Researcher: A lone tryptophan sits in a loop at this site on PqqD, the Bacillaceae peptide chaperone of pyrroloquinoline quinone biosynthesis. The site also includes a hydrophobic strand and an acidic helical face.

The target sequence is: MEHILANCYPKLAAKARLKFDKVREKHLLLLPEKVVVLNETAASILILCDGSQTVTGLVERMRNSLKESTEDEADALPDLKTMEEDISDFLQEMVDLGWVVVDYHDKKK

The starting nanobody is: QLQLVESGGGLVQAGGSMRLSCAASRNIRRFEMGWHRQAPGKQRELVAKIEGGRTDYADSVKGRFTISRDNTKNTVYLQMNSLKVEDTAVYYCAARDKFVDLDYWGQGTQVTVSS

Predicted structure:
């Protein structure tokens, strides 16, 4: 079973597709045999899972996006390590379900 | 997958107290955790839920039941006080992953309240 590491490159599985349902105003993950509804945070994470950036890089982009969205940053953001743990746990669930795959670029060659 | 295992059920006299535990196989910080119950011949009903610092209870248990969690132990609790015969049911732990709209359920633990 694959474990999510900070330096791995998550990518949405080839069988999965993201789509926004305009009628219901919901983010969807389309799979061959079912459709799964995503909240905005999950959709934002999975959009960034294109194989081009590490989990650490993805976490930093998510954090920066929240800073811009939150003009009051008093207690809005957890620390970077907490965000990385939460996003990694979510991605681990996605990998376990077969909806995300991971690559380790630095050792494959 | 997330696995949930309930414990702590059994036989208790009316007016007594009992504490249920739900051990999760992974971190539960992200999930909305809850307790549901199903009495014989009835539909499963929500008893209590907790998400972050927010809790919510069915009217029939307010003031008597308390849901809590310990994220460091991946465990959710239901403290049940002033138990009534009508609280007799199988109690199920549930976790809802609101990120991807998935629900996970435990196998349930029997609570029997005798008069």
């Amino acid at each position: 079973m694959e474990h999510i590491l900070a330096n791995c490159y998550p990518k949405l599985a080839a069988k999965a597709r993201l789509k926004f349902d305009k009628v219901r105003e919901k983010h969807l993950l389309l799979l061959p045999e079912k459709v799964v509804v995503l909240n905005e945070t999950a959709a934002s994470i999975l959009i960034l899972c294109d194989g081009s950036q590490t989990v650490t890089g993805l976490v930093e982009r998510m954090r920066n996006s929240l800073k811009e969205s939150t003009e009051d940053e008093a207690d809005a953001l957890p620390d970077l390590k907490t965000m990385e743990e939460d996003i990694s746990d979510f991605l681990q669930e996605m990998v376990d379900l077969g909806w995300v795959v991971v690559d380790y670029h630095d050792k494959k060659k | 997958q997330l696995q949930l295992v309930e414990s702590g059920g059994g036989l208790v006299q009316a007016g007594g107290s009992m504490r249920l535990s739900c051990a999760a196989s992974r971190n539960i910080r992200r999930f909305e955790m809850g307790w549901h119950r199903q009495a014989p011949g009835k539909q499963r009903e929500l008893v209590a839920k907790i998400e972050g610092g927010r809790t919510d209870y069915a009217d029939s248990v307010k003031g008597r039941f308390t849901i809590s969690r310990d994220n460091t132990k991946n465990t959710v609790y239901l403290q049940m006080n002033s138990l009534k015969v009508e609280d007799t049911a199988v109690y199920y732990c549930a976790a809802r992953d609101k990120f991807v709209d998935l629900d996970y359920w435990g196998q349930g633990t029997q609570v029997t309240v005798s008069s």

Modeller: All structures and binding effects here are computed, and none is measured. Numbering runs sequentially along each chain, without an antibody scheme.

Researcher: In the first trial, the binder's CDR3 changes Leu102 to Arg. What happens?

Modeller: Predicted binding is weaker than for the start. Leu102 rests against that tryptophan, target Trp99, while the arginine variant has no reliable placement. A charged side chain probably suits this nonpolar contact poorly.

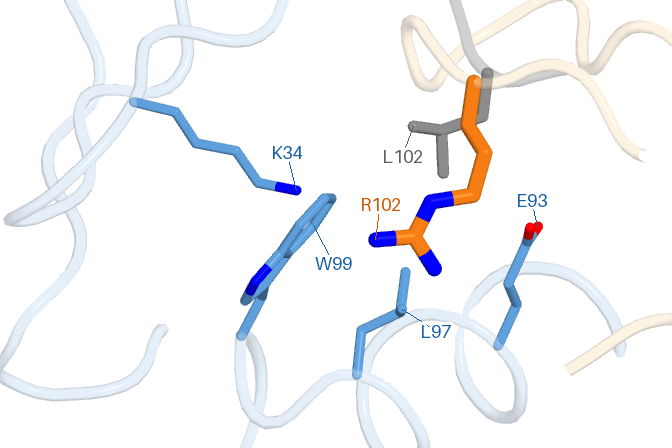
Binder Leu102 to Arg, overlaid on the earlier pose, with the old side chain gray, the new one orange, and target Lys34, Glu93, Leu97 and Trp99 blue. Each close-up shows one of several predicted models, with close polar atoms joined by dashes; the discussion ignores those that don't recur across predictions.

Researcher: What about Val100 to Tyr, in the same loop?

Modeller: Predicted binding is essentially unchanged, so the start remains the running best. Valine touches target Leu38, Phe90 and Met94, whereas tyrosine meets Val36 and Leu38 and hydrogen-bonds to Glu93. The binder shifts, gaining some contacts and losing others, which may cancel out.

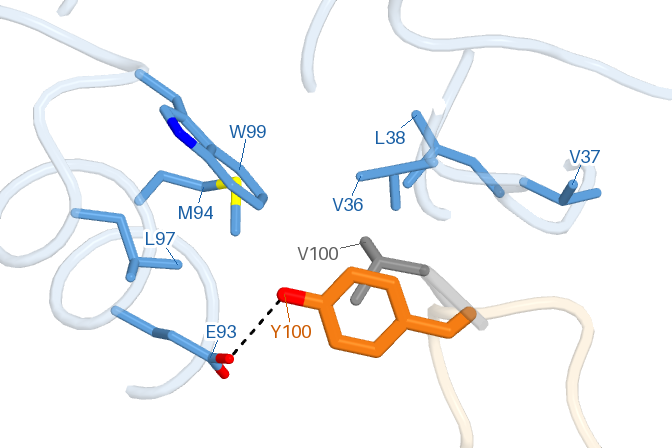
Binder Val100 to Tyr among target Val36, Leu38, Glu93 and Met94.

Researcher: And its neighbor, Phe99 to Tyr?

Modeller: That is a predicted gain, and it becomes the running best. Both rings lie against target Asn39, Thr41, Ala42 and Phe90, and both residues form a main-chain hydrogen bond with Asn39. The contacts do not reveal why the added hydroxyl helps.

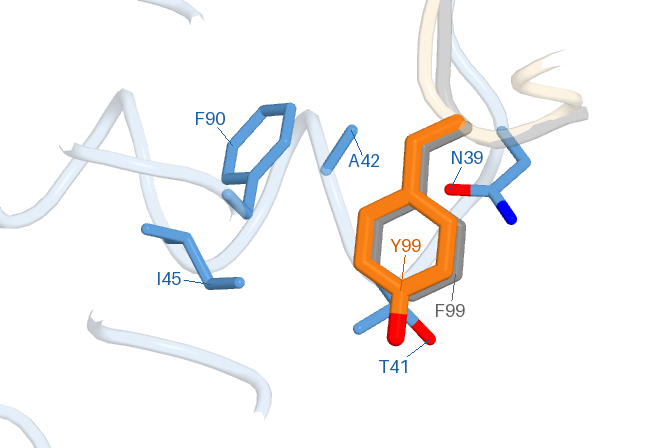
Binder Phe99 to Tyr beside target Asn39, Thr41, Ala42 and Phe90.

Researcher: With Tyr99 in place, how does Asp101 to Lys in CDR3 fare?

Modeller: It is computed to be unfavorable. Aspartate only grazes target Val37 in this design, while lysine packs against it and pairs with its backbone. Binder Lys98 and Tyr99 add contacts too, so lost contacts cannot explain the result. The charge reversal may be responsible.

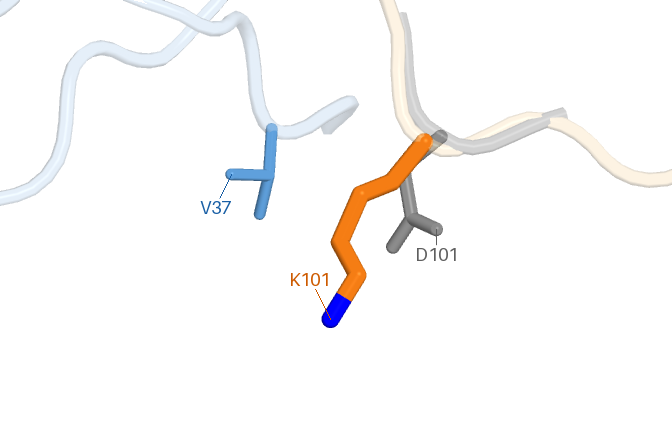
Binder Asp101 to Lys next to target Val37.

Researcher: Over in CDR1, what does Arg26 to Ala do?

Modeller: Predicted binding stays about level, and the running best keeps arginine. Arg26 forms a salt bridge with target Asp89 and a hydrogen bond to its backbone. Alanine makes no lasting contact, and binder Arg30 also loses its bridge to Asp89. Why this costs so little is unclear.

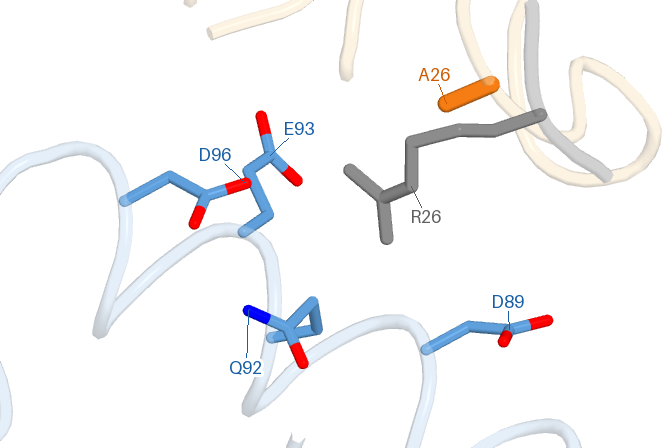
Binder Arg26 to Ala with target Asp89, Gln92, Glu93 and Asp96.

Researcher: Back in CDR3, what follows from Leu102 to Ser?

Modeller: A large predicted loss. Leucine leans on target Trp99, and with serine the binder has no dependable pose. Taken with the arginine result, this suggests that the indole ring needs a hydrophobic partner, which neither a small polar residue nor a long charged one supplies.

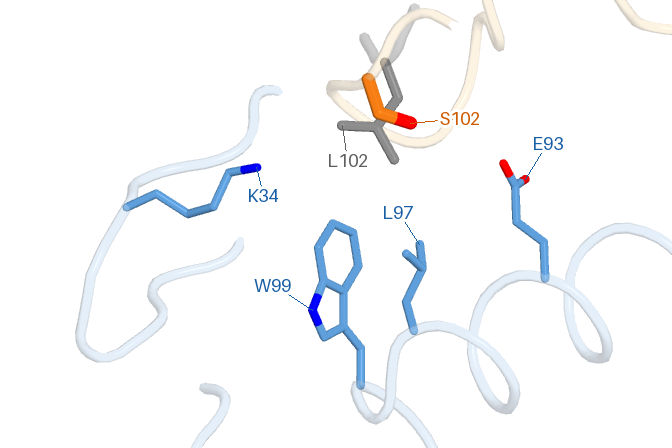
Binder Leu102 to Ser, overlaid on the earlier pose, near target Leu97 and Trp99.

Researcher: How does the binder respond to Asp97 to Tyr, also in CDR3?

Modeller: Predicted binding is much weaker. Asp97 sits close to target Glu93, a pairing of like charges, yet the tyrosine variant cannot be placed with confidence. Perhaps the ring is too bulky, or aspartate helps shape the loop. An apparent repulsion does not make a residue dispensable.

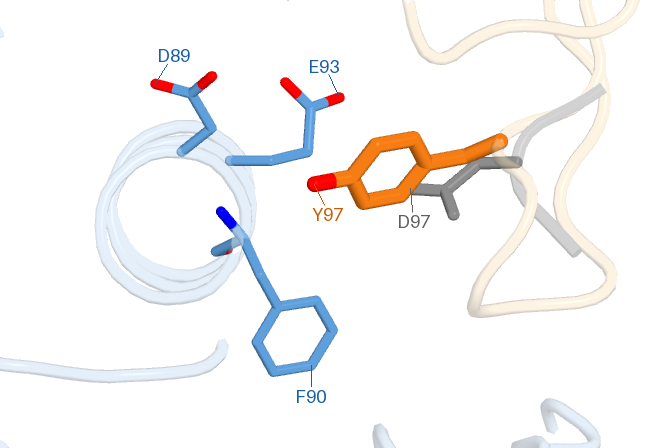
Binder Asp97 to Tyr near target Asp89, Phe90 and Glu93.

Researcher: What about binder Arg26 to Gln?

Modeller: Predicted binding is reduced. Glutamine has no charge to reproduce arginine's salt bridge with target Asp89, and the variant's pose is uncertain. Alanine also lacks that charge and is tolerated in this same background, however, so the missing bridge is not a sufficient explanation.

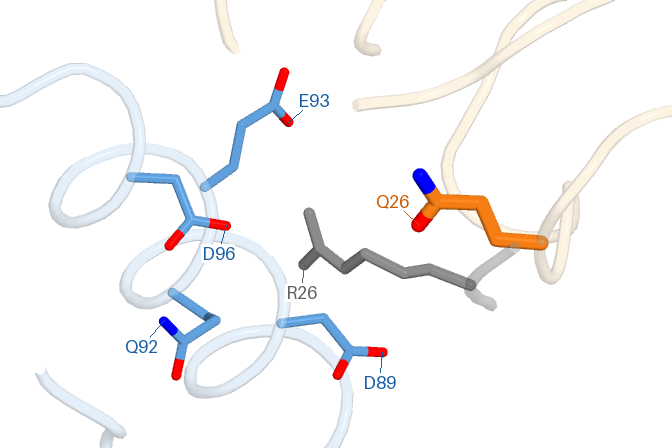
Binder Arg26 to Gln with target Asp89, Gln92, Glu93 and Asp96.

Researcher: Further along CDR1, how does Arg30 to Asp compare?

Modeller: It is computed to be strongly unfavorable. Arg30 bridges to target Asp89 and Glu93 and lies against Phe90, while the variant has no convincing pose. Aspartate would put a negative charge near those acids and is probably too short to reach the ring.

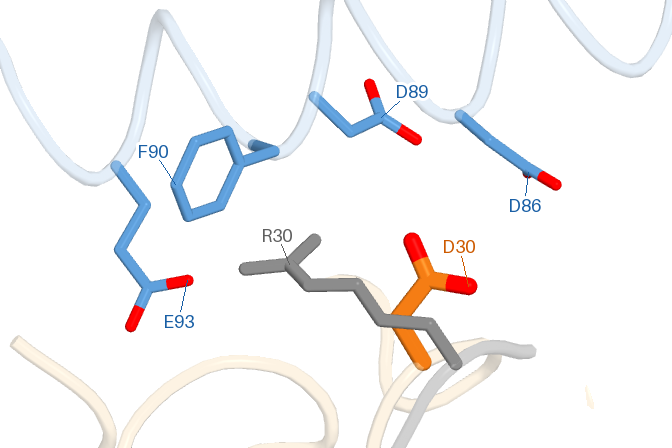
Binder Arg30 to Asp facing target Asp86, Asp89, Phe90 and Glu93.

Researcher: And Val100 to Ala in CDR3?

Modeller: Predicted binding is stronger, so Ala100 joins Tyr99 in the running best. Valine contacts target Leu38, Phe90, Met94 and Trp99, whereas alanine just brushes Val36, Val37, Leu38 and Phe90.

Around it, binder Asp101 gains a main-chain hydrogen bond with target Val37, binder Lys98 bonds through its backbone to target Asn39, and binder Tyr99 trades packing against Asn39 for Ile45. The smaller residue may let the loop settle closer.

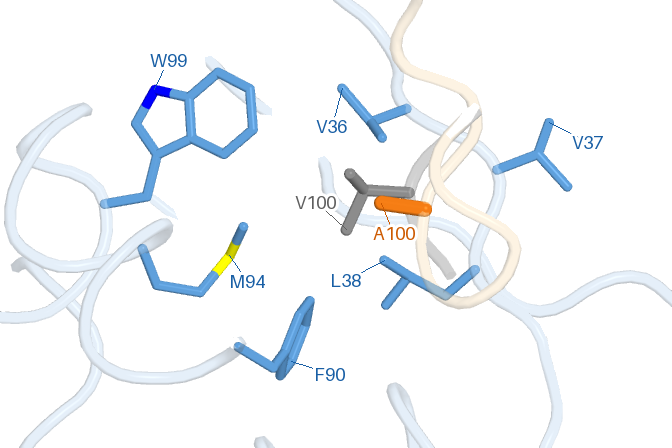
Binder Val100 to Ala among target Val36, Val37, Leu38, Phe90, Met94 and Trp99.

Researcher: On that design, what comes of Arg30 to Leu?

Modeller: Predicted binding is sharply reduced. Arginine pairs with target Asp89 and Glu93 and touches Phe90, but no trustworthy pose emerges with leucine. Since both a hydrophobic and an acidic replacement fare badly, the position probably depends on positive charge, long reach or both.

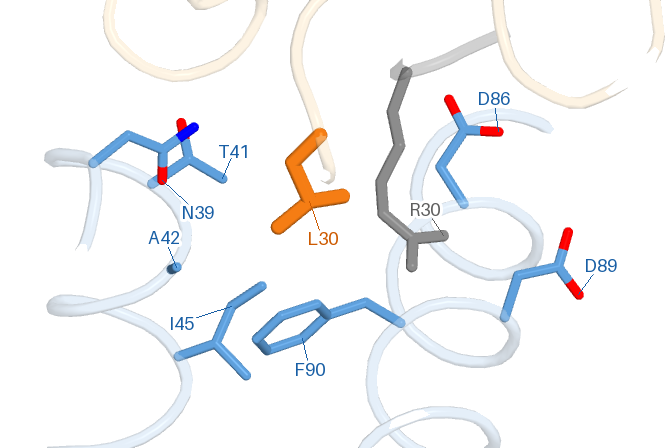
Binder Arg30 to Leu with target Asp86, Asp89 and Phe90 among the surrounding residues.

Researcher: What does Asp101 to Phe do in CDR3?

Modeller: It brings a predicted loss. Aspartate packs against target Val37 and pairs with its backbone, while phenylalanine lies on Asn39 instead. Binder Lys98 loses its bond to Asn39, although binder Arg26 and Asp97 gain contact with target Glu93. Lysine and phenylalanine both remove a small acidic side chain, which may be the common cost.

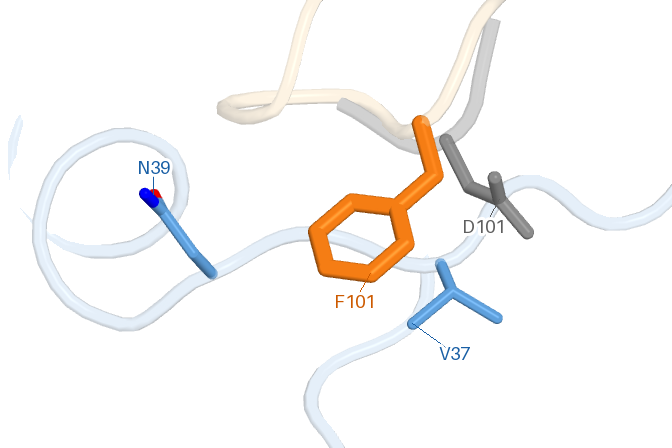
Binder Asp101 to Phe beside target Val37 and Asn39.

Researcher: How about Arg29 to His in CDR1?

Modeller: Predicted binding is improved, and His29 is carried into the running best. Arginine forms salt bridges with target Glu85 and Asp86, whereas histidine fits against Thr82 and Asp86 and hydrogen-bonds to the latter.

Binder Arg26 gains packing with target Glu93, and binder Asn27 with Asp89, though Arg26 and Lys98 each lose a hydrogen bond. A compact fit may be worth more here than flexible salt bridges.

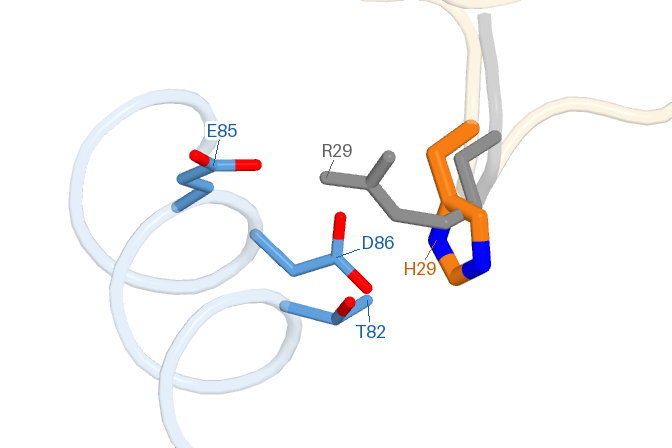
Binder Arg29 to His with target Thr82, Glu85 and Asp86.

Researcher: At the end of CDR3, what is the effect of Tyr104 to Lys?

Modeller: The predicted loss is large. Tyrosine lies against target Glu93 and hydrogen-bonds to it, while lysine finds no stable partner. The new packing by binder Arg26 and Asn27 also disappears. Opposite charge alone apparently cannot replace a ring holding its hydroxyl in position.

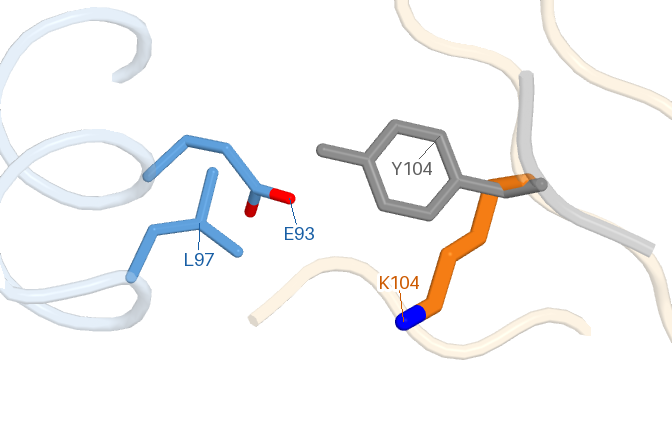
Binder Tyr104 to Lys near target Glu93 and Leu97.

Researcher: And binder Arg26 to Lys?

Modeller: Predicted binding is far weaker. Arginine now packs against and forms salt bridges with target Asp89 and Glu93. Lysine bridges to Glu93 and Asp96 instead, while binder Arg30 loses its bridge to Asp89 and binder His29 its packing against Asp86. In this background, retaining the charge seems insufficient to keep CDR1 seated.

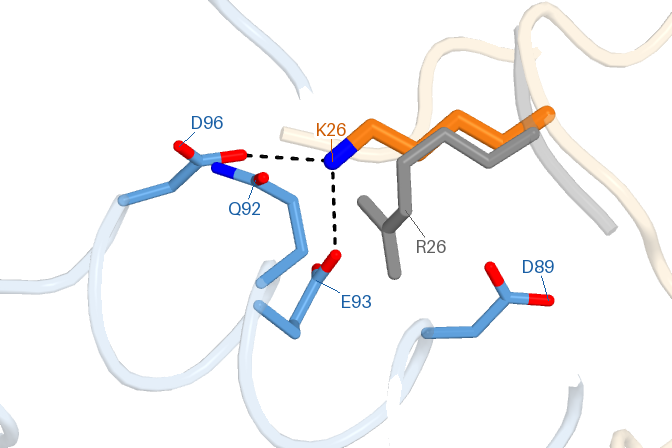
Binder Arg26 to Lys facing target Asp89, Gln92, Glu93 and Asp96.

Researcher: What happens with Tyr99 to Phe, restoring the binder's starting residue?

Modeller: There is little predicted change, and Tyr99 stays. Either residue contacts target Thr41, Ala42, Ile45 and Phe90 and bonds to the Asn39 backbone. Binder Lys98 regains its hydrogen bond while Arg26 and Asn27 lose some packing. The hydroxyl's earlier advantage seems to depend on the surrounding sequence.

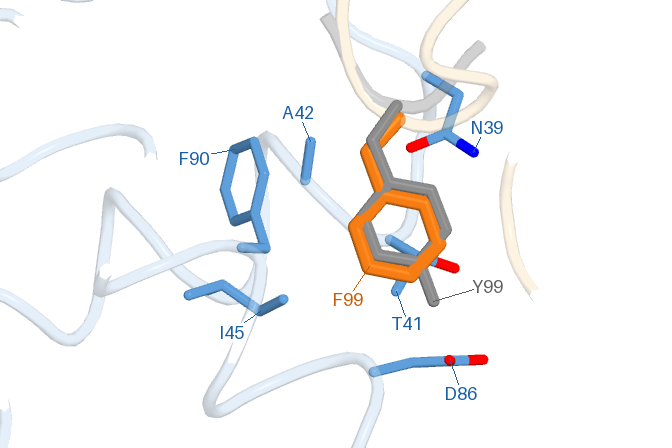
Binder Tyr99 to Phe beside target Asn39, Thr41, Ala42, Ile45 and Phe90.

Researcher: How does the CDR1 substitution Arg26 to Val fare?

Modeller: It is computed to be unfavorable. Arginine engages target Asp89 and Glu93, whereas valine holds no consistent contact. Binder Asn27 and His29 lose packing, and that of Arg30 moves from target Asp89 to Asp86. Arginine may support its neighbors in this design, though the earlier alanine result argues against calling it essential.

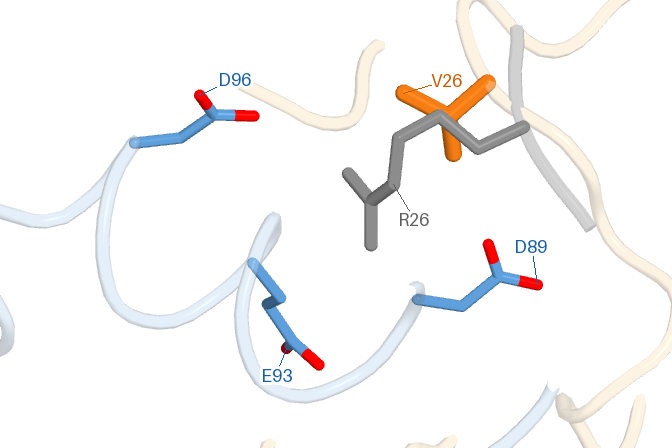
Binder Arg26 to Val with target Asp89, Glu93 and Asp96.

Researcher: Which design ranks highest overall?

Modeller: The one combining Phe99 to Tyr, Val100 to Ala and Arg29 to His. Its predicted binding is much stronger than the start's, with moderate confidence in the modelled interface.

Its sequence is: QLQLVESGGGLVQAGGSMRLSCAASRNIHRFEMGWHRQAPGKQRELVAKIEGGRTDYADSVKGRFTISRDNTKNTVYLQMNSLKVEDTAVYYCAARDKYADLDYWGQGTQVTVSS

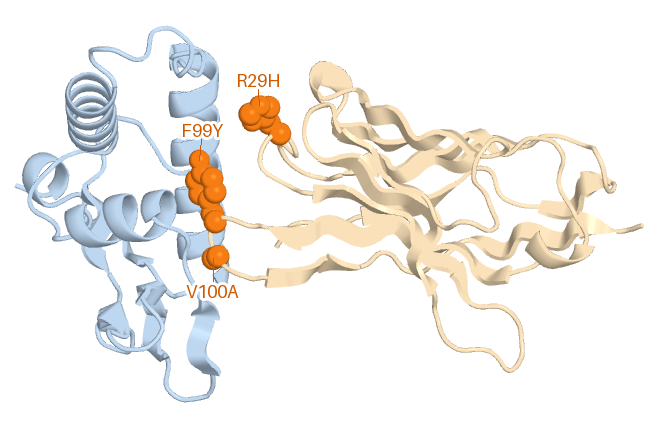
The whole final complex, with the target pale blue, the binder pale orange, and binder His29, Tyr99 and Ala100 side chains as orange spheres.

Researcher: What does this target want from a binder?

Modeller: Along the acidic helical face, the predictions favor particular shapes as well as charge. Binder Arg30 reaches target Asp89 and Phe90, binder Tyr104 hydrogen-bonds to Glu93, and binder His29 fits against Thr82 and Asp86. Nothing tried surpasses arginine at binder position 26, although alanine matches it in an earlier background.

For the more hydrophobic surface, they favor an aromatic ring at binder position 99, a small residue at 100, and leucine at 102 against target Trp99, with the aspartates at 97 and 101 retained.

The substitutions to avoid, by these predictions, are polar or charged residues at 102, acidic or aliphatic ones at 30, bulky replacements for either aspartate, lysine at 104, and lysine, glutamine or valine at 26.